# Editing a nanobody against a MalT-like TPR protein

The target is the MalT-like TPR region domain-containing protein from Asticcacaulis sp. AC402.

Target sequence: MVSSGKKLAESARSKRRSGDNPGAVTDYTRAEAAYTLEGDKGGRAYCLRHRGDILRELGQTTEGEIRLREAERLYRQLDDPLGLANTLRCLALMRDDIAATALWLEARLLYQSLGVEAGIAEADCHLVSHSRASE

Starting nanobody, numbered sequentially along the chain: EVQLVESGGGLVQTGGSLRLSCTASGSVFNGNPAGWYRQVPGTQYELVAGILSSGTTTYEDSVKGRFTISRDNAKNTLYLQMNSLKPEDTGMYYCAGVGPGRNHASWGQGTQVTVSS

Co-folded model of the target and the binder:
């Protein structure tokens, strides 16, 4: 349904807020397909990011990372720094190692360029705990 | 492992200028995010300036208009031109960057900047 990408994404968001994560994933998947037919790369990236983040919360980290990496690629193509920063944050939350610091550094710089103070504070918290400045 | 080495710090009077350099042991700065942080020992690290993969630059409000971040990809070097320096700019300045493959962030050992009244 071509005109339904936005409506399906709204349904997915409502299901997620009510705790129906599997239902939210289903609706984001349908929304992504609809946005693809509509030629709306931004809507597609949005659905991939949220779908990937829900999959992370459900413990399906391999599948979540695949979706988040695809969202990252699209947000870079779109030159959408907020979407990109939020996607990098989701990827960083999947990791508890030194690789997360690269994701947090890029997200930190993006959030600074946008003035998103909550994102700045969160990224700094993770970067400070993994800092190697004294090495 | 990529190593970052800062240089260019020193003692300078208020109103003076310094140019910091950060040289990488590998192809770090081409197309990858990088930035300059500063810290007075015992305080929080503060992002001073950053350059994004896109080439877009960003600055902490207190240095905007006075500091300029840039990079020379052929030399694997990140720069911070600091003009109109103030005593509150005093601190240890560190560069941070992400190497090829975006495996992790690397930080340098720092270079001291001291701005006298």
């Amino acid at each position: 349904m071509v005109s339904s990408g936005k409506k399906l994404a709204e349904s997915a968001r409502s299901k997620r807020r009510s705790g129906d994560n599997p239902g939210a994933v289903t609706d984001y998947t349908r929304a992504e397909a609809a946005y693809t037919l509509e030629g709306d790369k931004g809507g597609r990236a949005y659905c991939l990011r949220h779908r990937g983040d829900i999959l992370r919360e459900l413990g399906q980290t391999t599948e979540g990372e695949i979706r988040l990496r695809e969202a990252e690629r699209l947000y870079r193509q779109l030159d959408d720094p907020l979407g990109l920063a939020n996607t990098l944050r989701c990827l960083a939350l999947m990791r508890d190692d030194i690789a997360a610091t690269a994701l947090w550094l890029e997200a930190r710089l993006l959030y600074q360029s946008l003035g998103v103070e909550a994102g700045i504070a969160e990224a700094d918290c993770h970067l400070v705990s993994h800092s190697r400045a004294s090495e | 492992e990529v190593q970052l080495v800062e240089s260019g710090g020193g003692l300078v009077q208020t109103g003076g200028s310094l140019r910091l350099s950060c040289t990488a042991s590998g192809s770090v700065f081409n197309g990858n995010p990088a930035g300059w942080y500063r810290q007075v020992p015992g305080t929080q690290y503060e992002l001073v300036a950053g350059i994004l993969s896109s080439g877009t630059t960003t600055y902490e409000d207190s240095v905007k208009g006075r500091f300029t971040i840039s990079r020379d990809n052929a030399k694997n070097t990140l720069y911070l031109q600091m003009n109109s320096l103030k005593p509150e700019d005093t601190g240890m300045y560190y560069c941070a960057g992400v190497g090829p493959g975006r495996n992790h962030a690397s930080w340098g050992q720092g270079t001291q900047v001291t701005v006298s009244s």

All structures and binding effects described here are computed, not measured.

## 1. A105->L

A105->L, in the binder's CDR3 loop, is expected to enhance affinity and is carried forward. Alanine rests against target T101 and L105 and makes a backbone hydrogen bond to T101. Leucine keeps these contacts and also reaches target A102, probably covering this largely nonpolar helix surface more fully. Nearby, binder N103 gains backbone-to-backbone hydrogen bonds with target T101 and A102, while binder R102 loses its salt bridge to target E106.

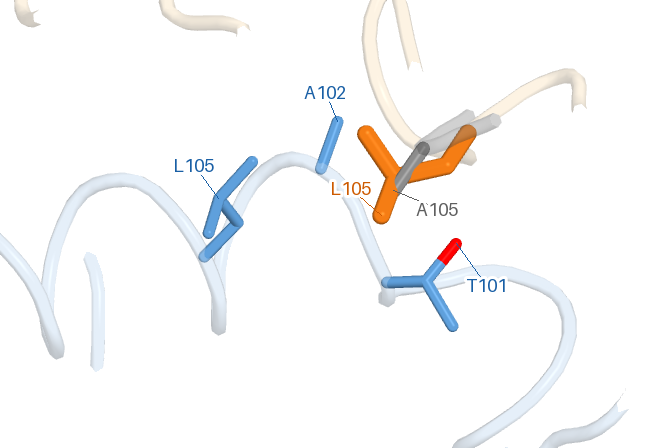
A105->L, with the old side chain in gray, the new one in orange, and target T101, A102 and L105 in blue. Here and below, any dashes link polar atoms that lie close in one sampled model; a bond that most other predictions lack is treated as absent in the text.

## 2. G50->P

G50->P comes out far behind the best design so far in the prediction. The CDR2 glycine only grazes target L109, and with proline the binder cannot be placed reliably. Proline adds bulk and restricts the backbone, and either could disturb this site. Glycine stays.

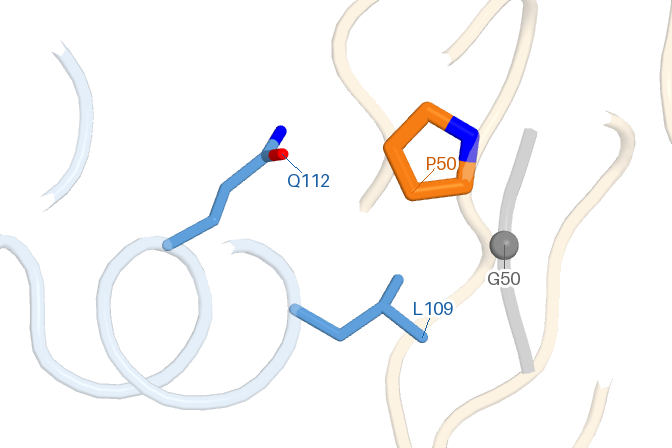
G50->P beside target L109 and Q112.

## 3. P33->V

In CDR1, P33->V is expected to hurt badly and is dropped. Proline lies against target E106, whereas the valine candidate has no dependable binding pose. In this version of the binder, the proline ring may help hold the loop in shape.

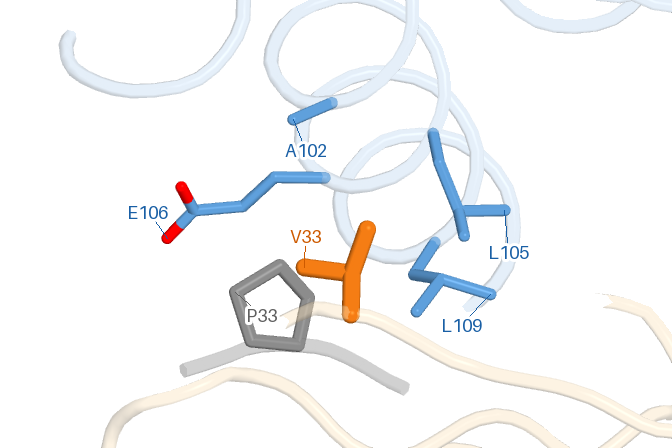
P33->V with target A102, L105, E106 and L109.

## 4. G50->R

G50->R is expected to reduce affinity sharply, so it is not kept. Glycine's faint contact with target L109 gives way to an uncertain complex. A long, charged side chain plausibly finds too little room near that nonpolar residue.

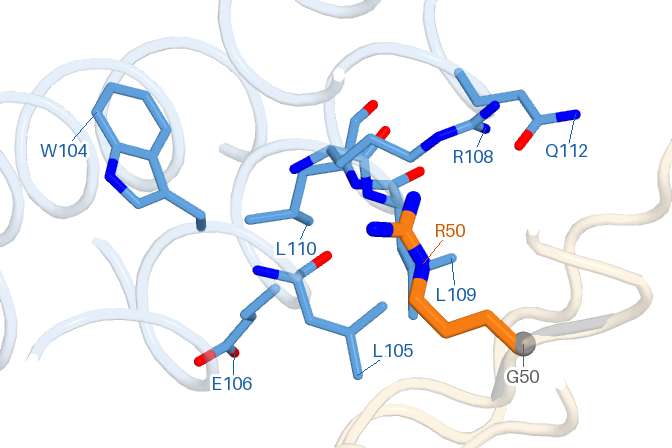
G50->R laid onto the earlier design's pose, with target residues including L105, R108, L109 and Q112.

## 5. V98->T

With V98->T, the candidate comes out ahead in the prediction and becomes the best design so far. Both side chains contact target A102 from CDR3, and binder Q44 gains a contact with target V128. Threonine keeps valine's compact, branched shape while trading a methyl for a hydroxyl. No new hydrogen bond to the target appears, so the local contacts do not explain the gain.

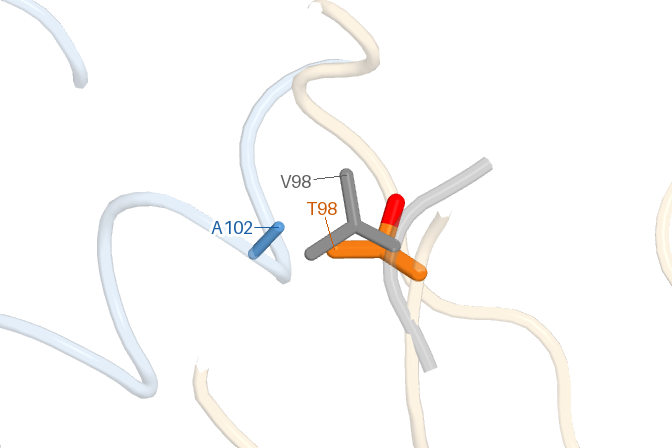
V98->T next to target A102.

## 6. P33->V

P33->V, now on the binder carrying T98, again falls far behind in the prediction. Proline touches target E106, and valine yields no trustworthy placement. The CDR3 threonine evidently does not make up for losing this proline, which is retained.

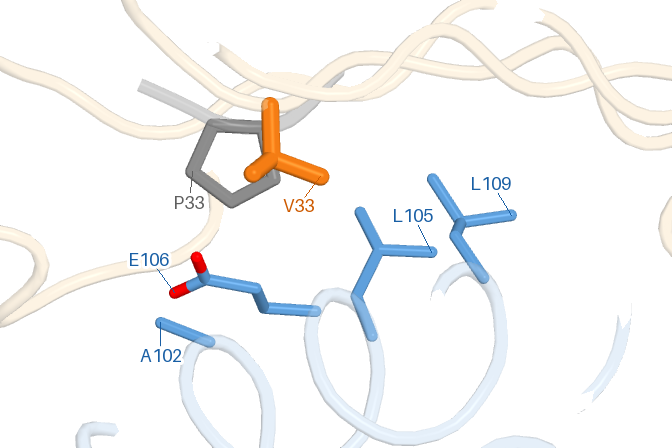
P33->V facing target A102, L105, E106 and L109.

## 7. A34->Y

A34->Y is expected to hurt and is set aside. Despite its size, tyrosine only skims target L105 and L109, as the CDR1 alanine does. Binder E60 gains a salt bridge with target R108, and binder W107 loses contact with target R132. The ring may crowd the nanobody itself while adding little to the interface.

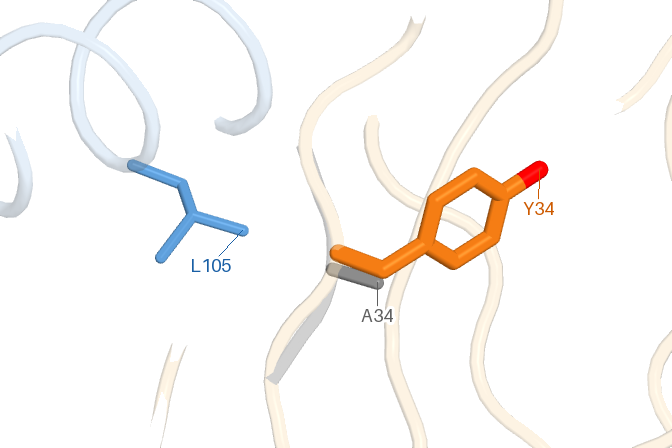
A34->Y near target L105.

## 8. T58->I

T58->I leaves predicted affinity about unchanged, and threonine stays. In CDR2, threonine contacts target Q112 and S113 and forms a hydrogen bond to Q112. Isoleucine gives up that bond but keeps both neighbors and reaches target L109. Elsewhere, binder E60 pairs with target R108, and binder L47 leaves target L105. The gains and losses may roughly cancel.

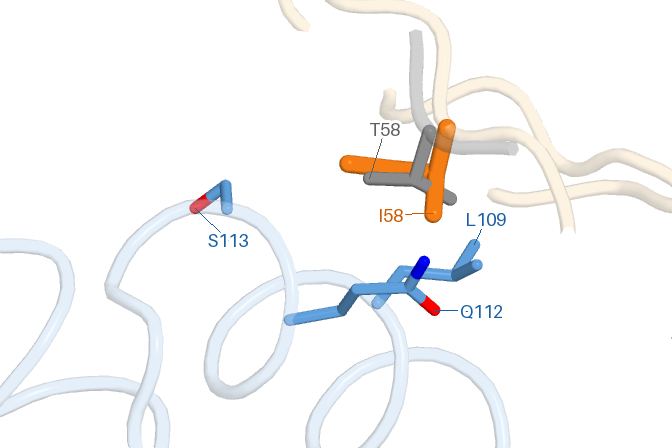
T58->I with target L109, Q112 and S113.

## 9. L52->F

L52->F is expected to reduce affinity greatly and is discarded. Either CDR2 side chain meets target L109 and L110, but the surrounding contacts shift. Binder Y37 gains a hydrogen bond to target D124, and binder L47 and T58 reach target L109. Meanwhile, binder Q44, Y45 and L47 lose target V128, S131 and L105, respectively. The larger, flat ring may force a poorer seating of the whole binder.

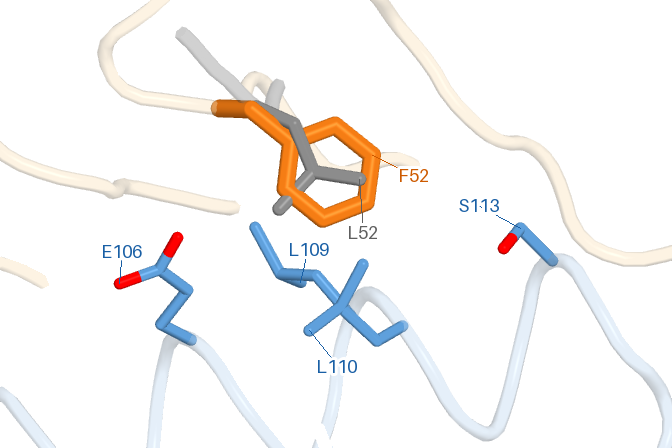
L52->F among target E106, L109, L110 and S113.

## 10. T98->M

The prediction puts T98->M far behind the best design so far. Threonine sits against target A102, while methionine leaves the binding pose unresolved. Since both valine and threonine fit, the site probably suits a short, branched side chain better than a long, flexible one. Threonine remains.

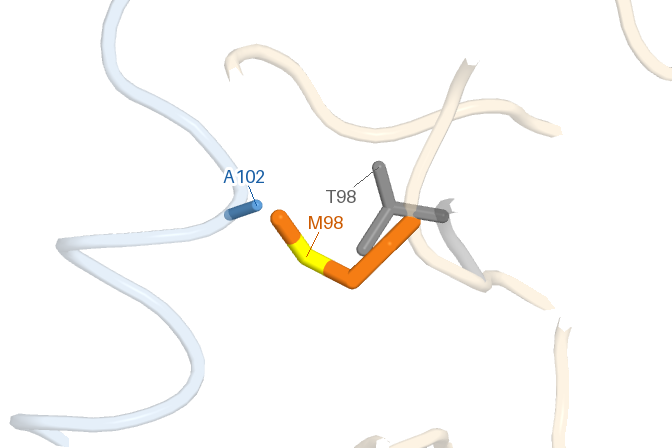
T98->M laid onto the earlier design's pose, beside target A102.

## 11. P33->S

P33->S is expected to hurt severely and is not adopted. Proline's contact with target E106 has no counterpart to inspect, because the new complex is too uncertain. Like valine, serine lacks the backbone-restraining ring, which suggests that the current binder depends on that restraint.

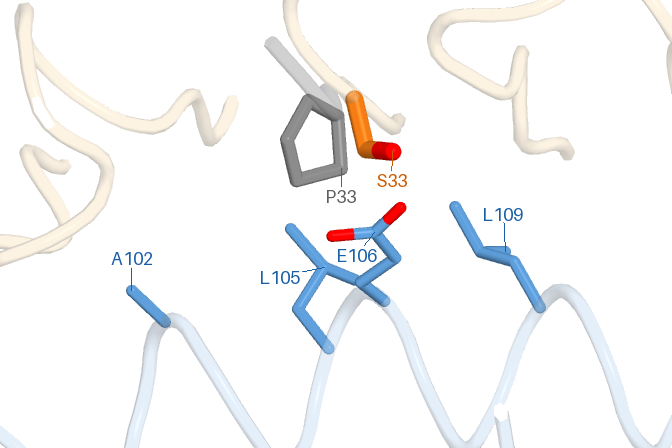
P33->S with target A102, L105, E106 and L109.

## 12. G50->S

The G50->S candidate comes out far behind in the prediction, and glycine is kept. Even this small addition near target L109 leaves no credible pose. Proline, arginine and serine differ widely yet fare alike, so the position probably needs glycine's tiny size or backbone freedom.

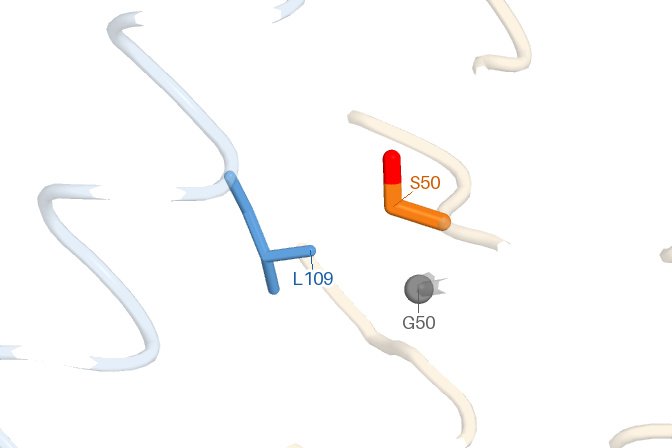
G50->S near target L109.

## 13. H104->Y

H104->Y is expected to make little difference, so histidine stays. Both rings lean on target A99 from CDR3, although binder T58 loses its contact with target S113. The alanine's small methyl group seems to accept either flat side chain.

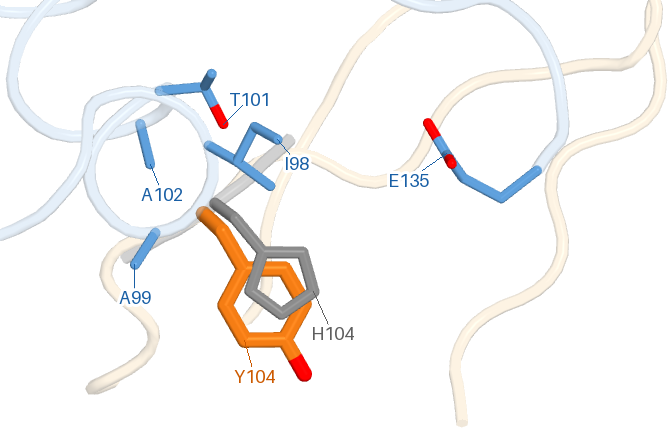
H104->Y with target I98, A99, T101, A102 and E135.

## 14. L105->F

L105->F in the binder is expected to reduce affinity by a large margin, and leucine is retained. Phenylalanine still touches target T101 and L105 and extends to L127, but it loses target A102 and the backbone hydrogen bond to T101. Binder R102 gains a salt bridge to target E72 while nearing the like-charged target R76. Binder T58 also loses its hydrogen bond to target Q112, among other shifts. The ring may be too bulky to let CDR3 lie close to the helix.

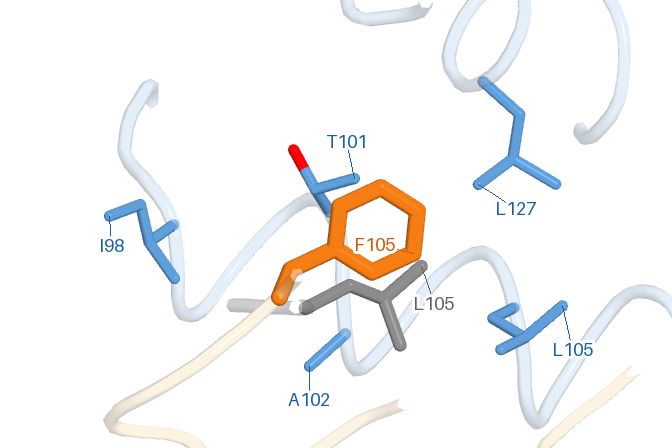
Binder L105->F amid target I98, T101, A102, L105 and L127.

## 15. S53->P

S53->P is expected to help, and it joins the best design so far. The CDR2 serine forms a hydrogen bond to target E106 in the starting design but by now has no consistent partner. Proline settles against E106, as does binder L52, and binder T58 reaches target L109. Binder Y94 loses contact with target R132. Proline may both steady the loop and offer a nonpolar surface to the glutamate's carbon chain.

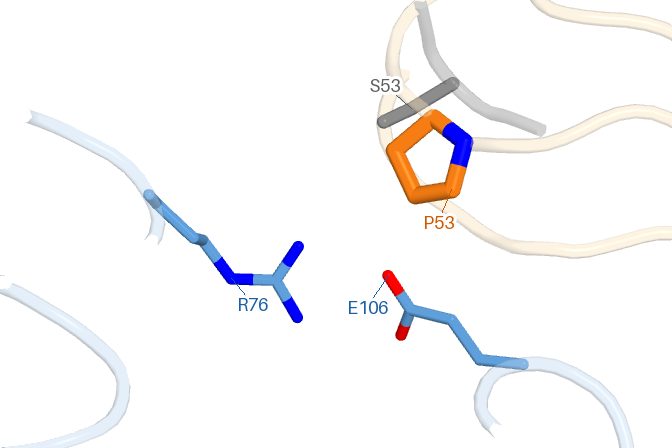
S53->P with target R76 and E106.

## 16. P33->V

P33->V, on the binder carrying P53, comes out about level in the prediction and is not carried forward. Proline contacts target L105 and E106. Valine keeps both and adds target A102 and L109, while binder T58 loses target S113. Only S53->P separates this candidate from candidate 6, where the same edit is very costly. Perhaps a steadier CDR2 lessens the need for a rigid CDR1.

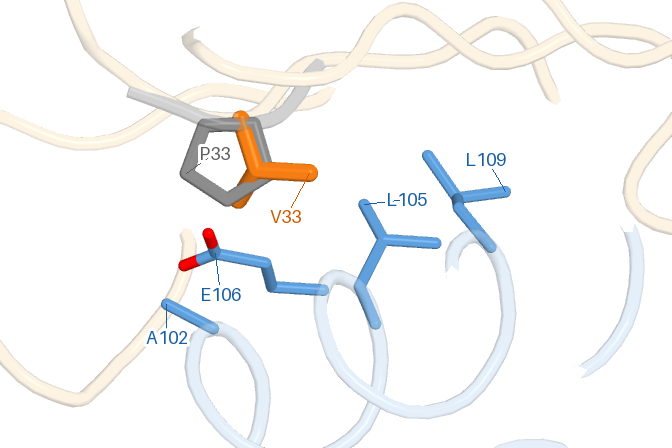
P33->V alongside target A102, L105, E106 and L109.

## The resulting design

The best design overall is candidate 15, carrying A105->L + V98->T + S53->P. It comes out far ahead of the starting nanobody in the prediction, and its interface is modelled with confidence.

Final sequence: EVQLVESGGGLVQTGGSLRLSCTASGSVFNGNPAGWYRQVPGTQYELVAGILPSGTTTYEDSVKGRFTISRDNAKNTLYLQMNSLKPEDTGMYYCAGTGPGRNHLSWGQGTQVTVSS

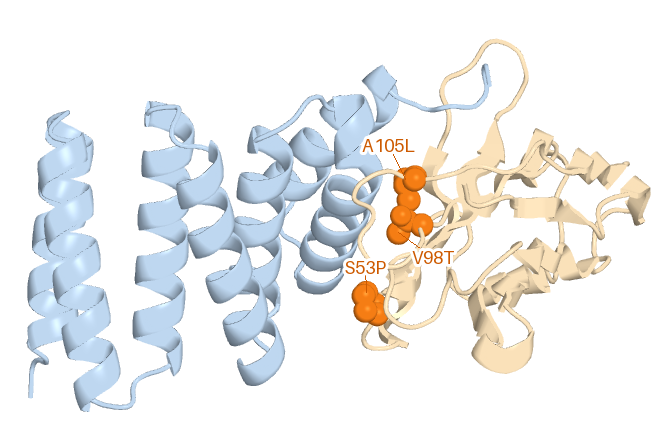
The whole final complex, with the target in pale blue, the binder in pale orange, and the side chains that differ from the start as orange spheres.

## What this target wants from a binder

The predictions favor closely fitting, modestly sized side chains along the target helix from A99 to S113. In CDR3, that means threonine at 98 against target A102 and leucine at 105 against target T101, A102 and L105. Binder N103 secures the loop with hydrogen bonds to target R69 and the backbone of T101 and A102. Binder position 104 accepts histidine or tyrosine beside target A99.

Farther along, the predictions favor binder L52 on target L109 and L110, and binder P53 on target E106. Binder P33 covers target L105 and E106, and valine matches it only with P53 present, so an edit's cost can depend on the rest of the sequence. At binder position 58, threonine's hydrogen bond to target Q112 and isoleucine's wider nonpolar contact serve about equally. Further support comes from binder Y45 on target S131, binder L47 on target L105 and R108, a backbone hydrogen bond from binder Y59 to target Q112, and a salt bridge between binder E60 and target R108.

In the binder, the predictions disfavor every tested replacement of G50, phenylalanine at 52 or 105, methionine at 98, tyrosine at 34, and serine at 33, which is tested only without P53. They reward added size where it extends an existing contact and preserves the nearby backbone hydrogen bonding, as leucine does at binder position 105.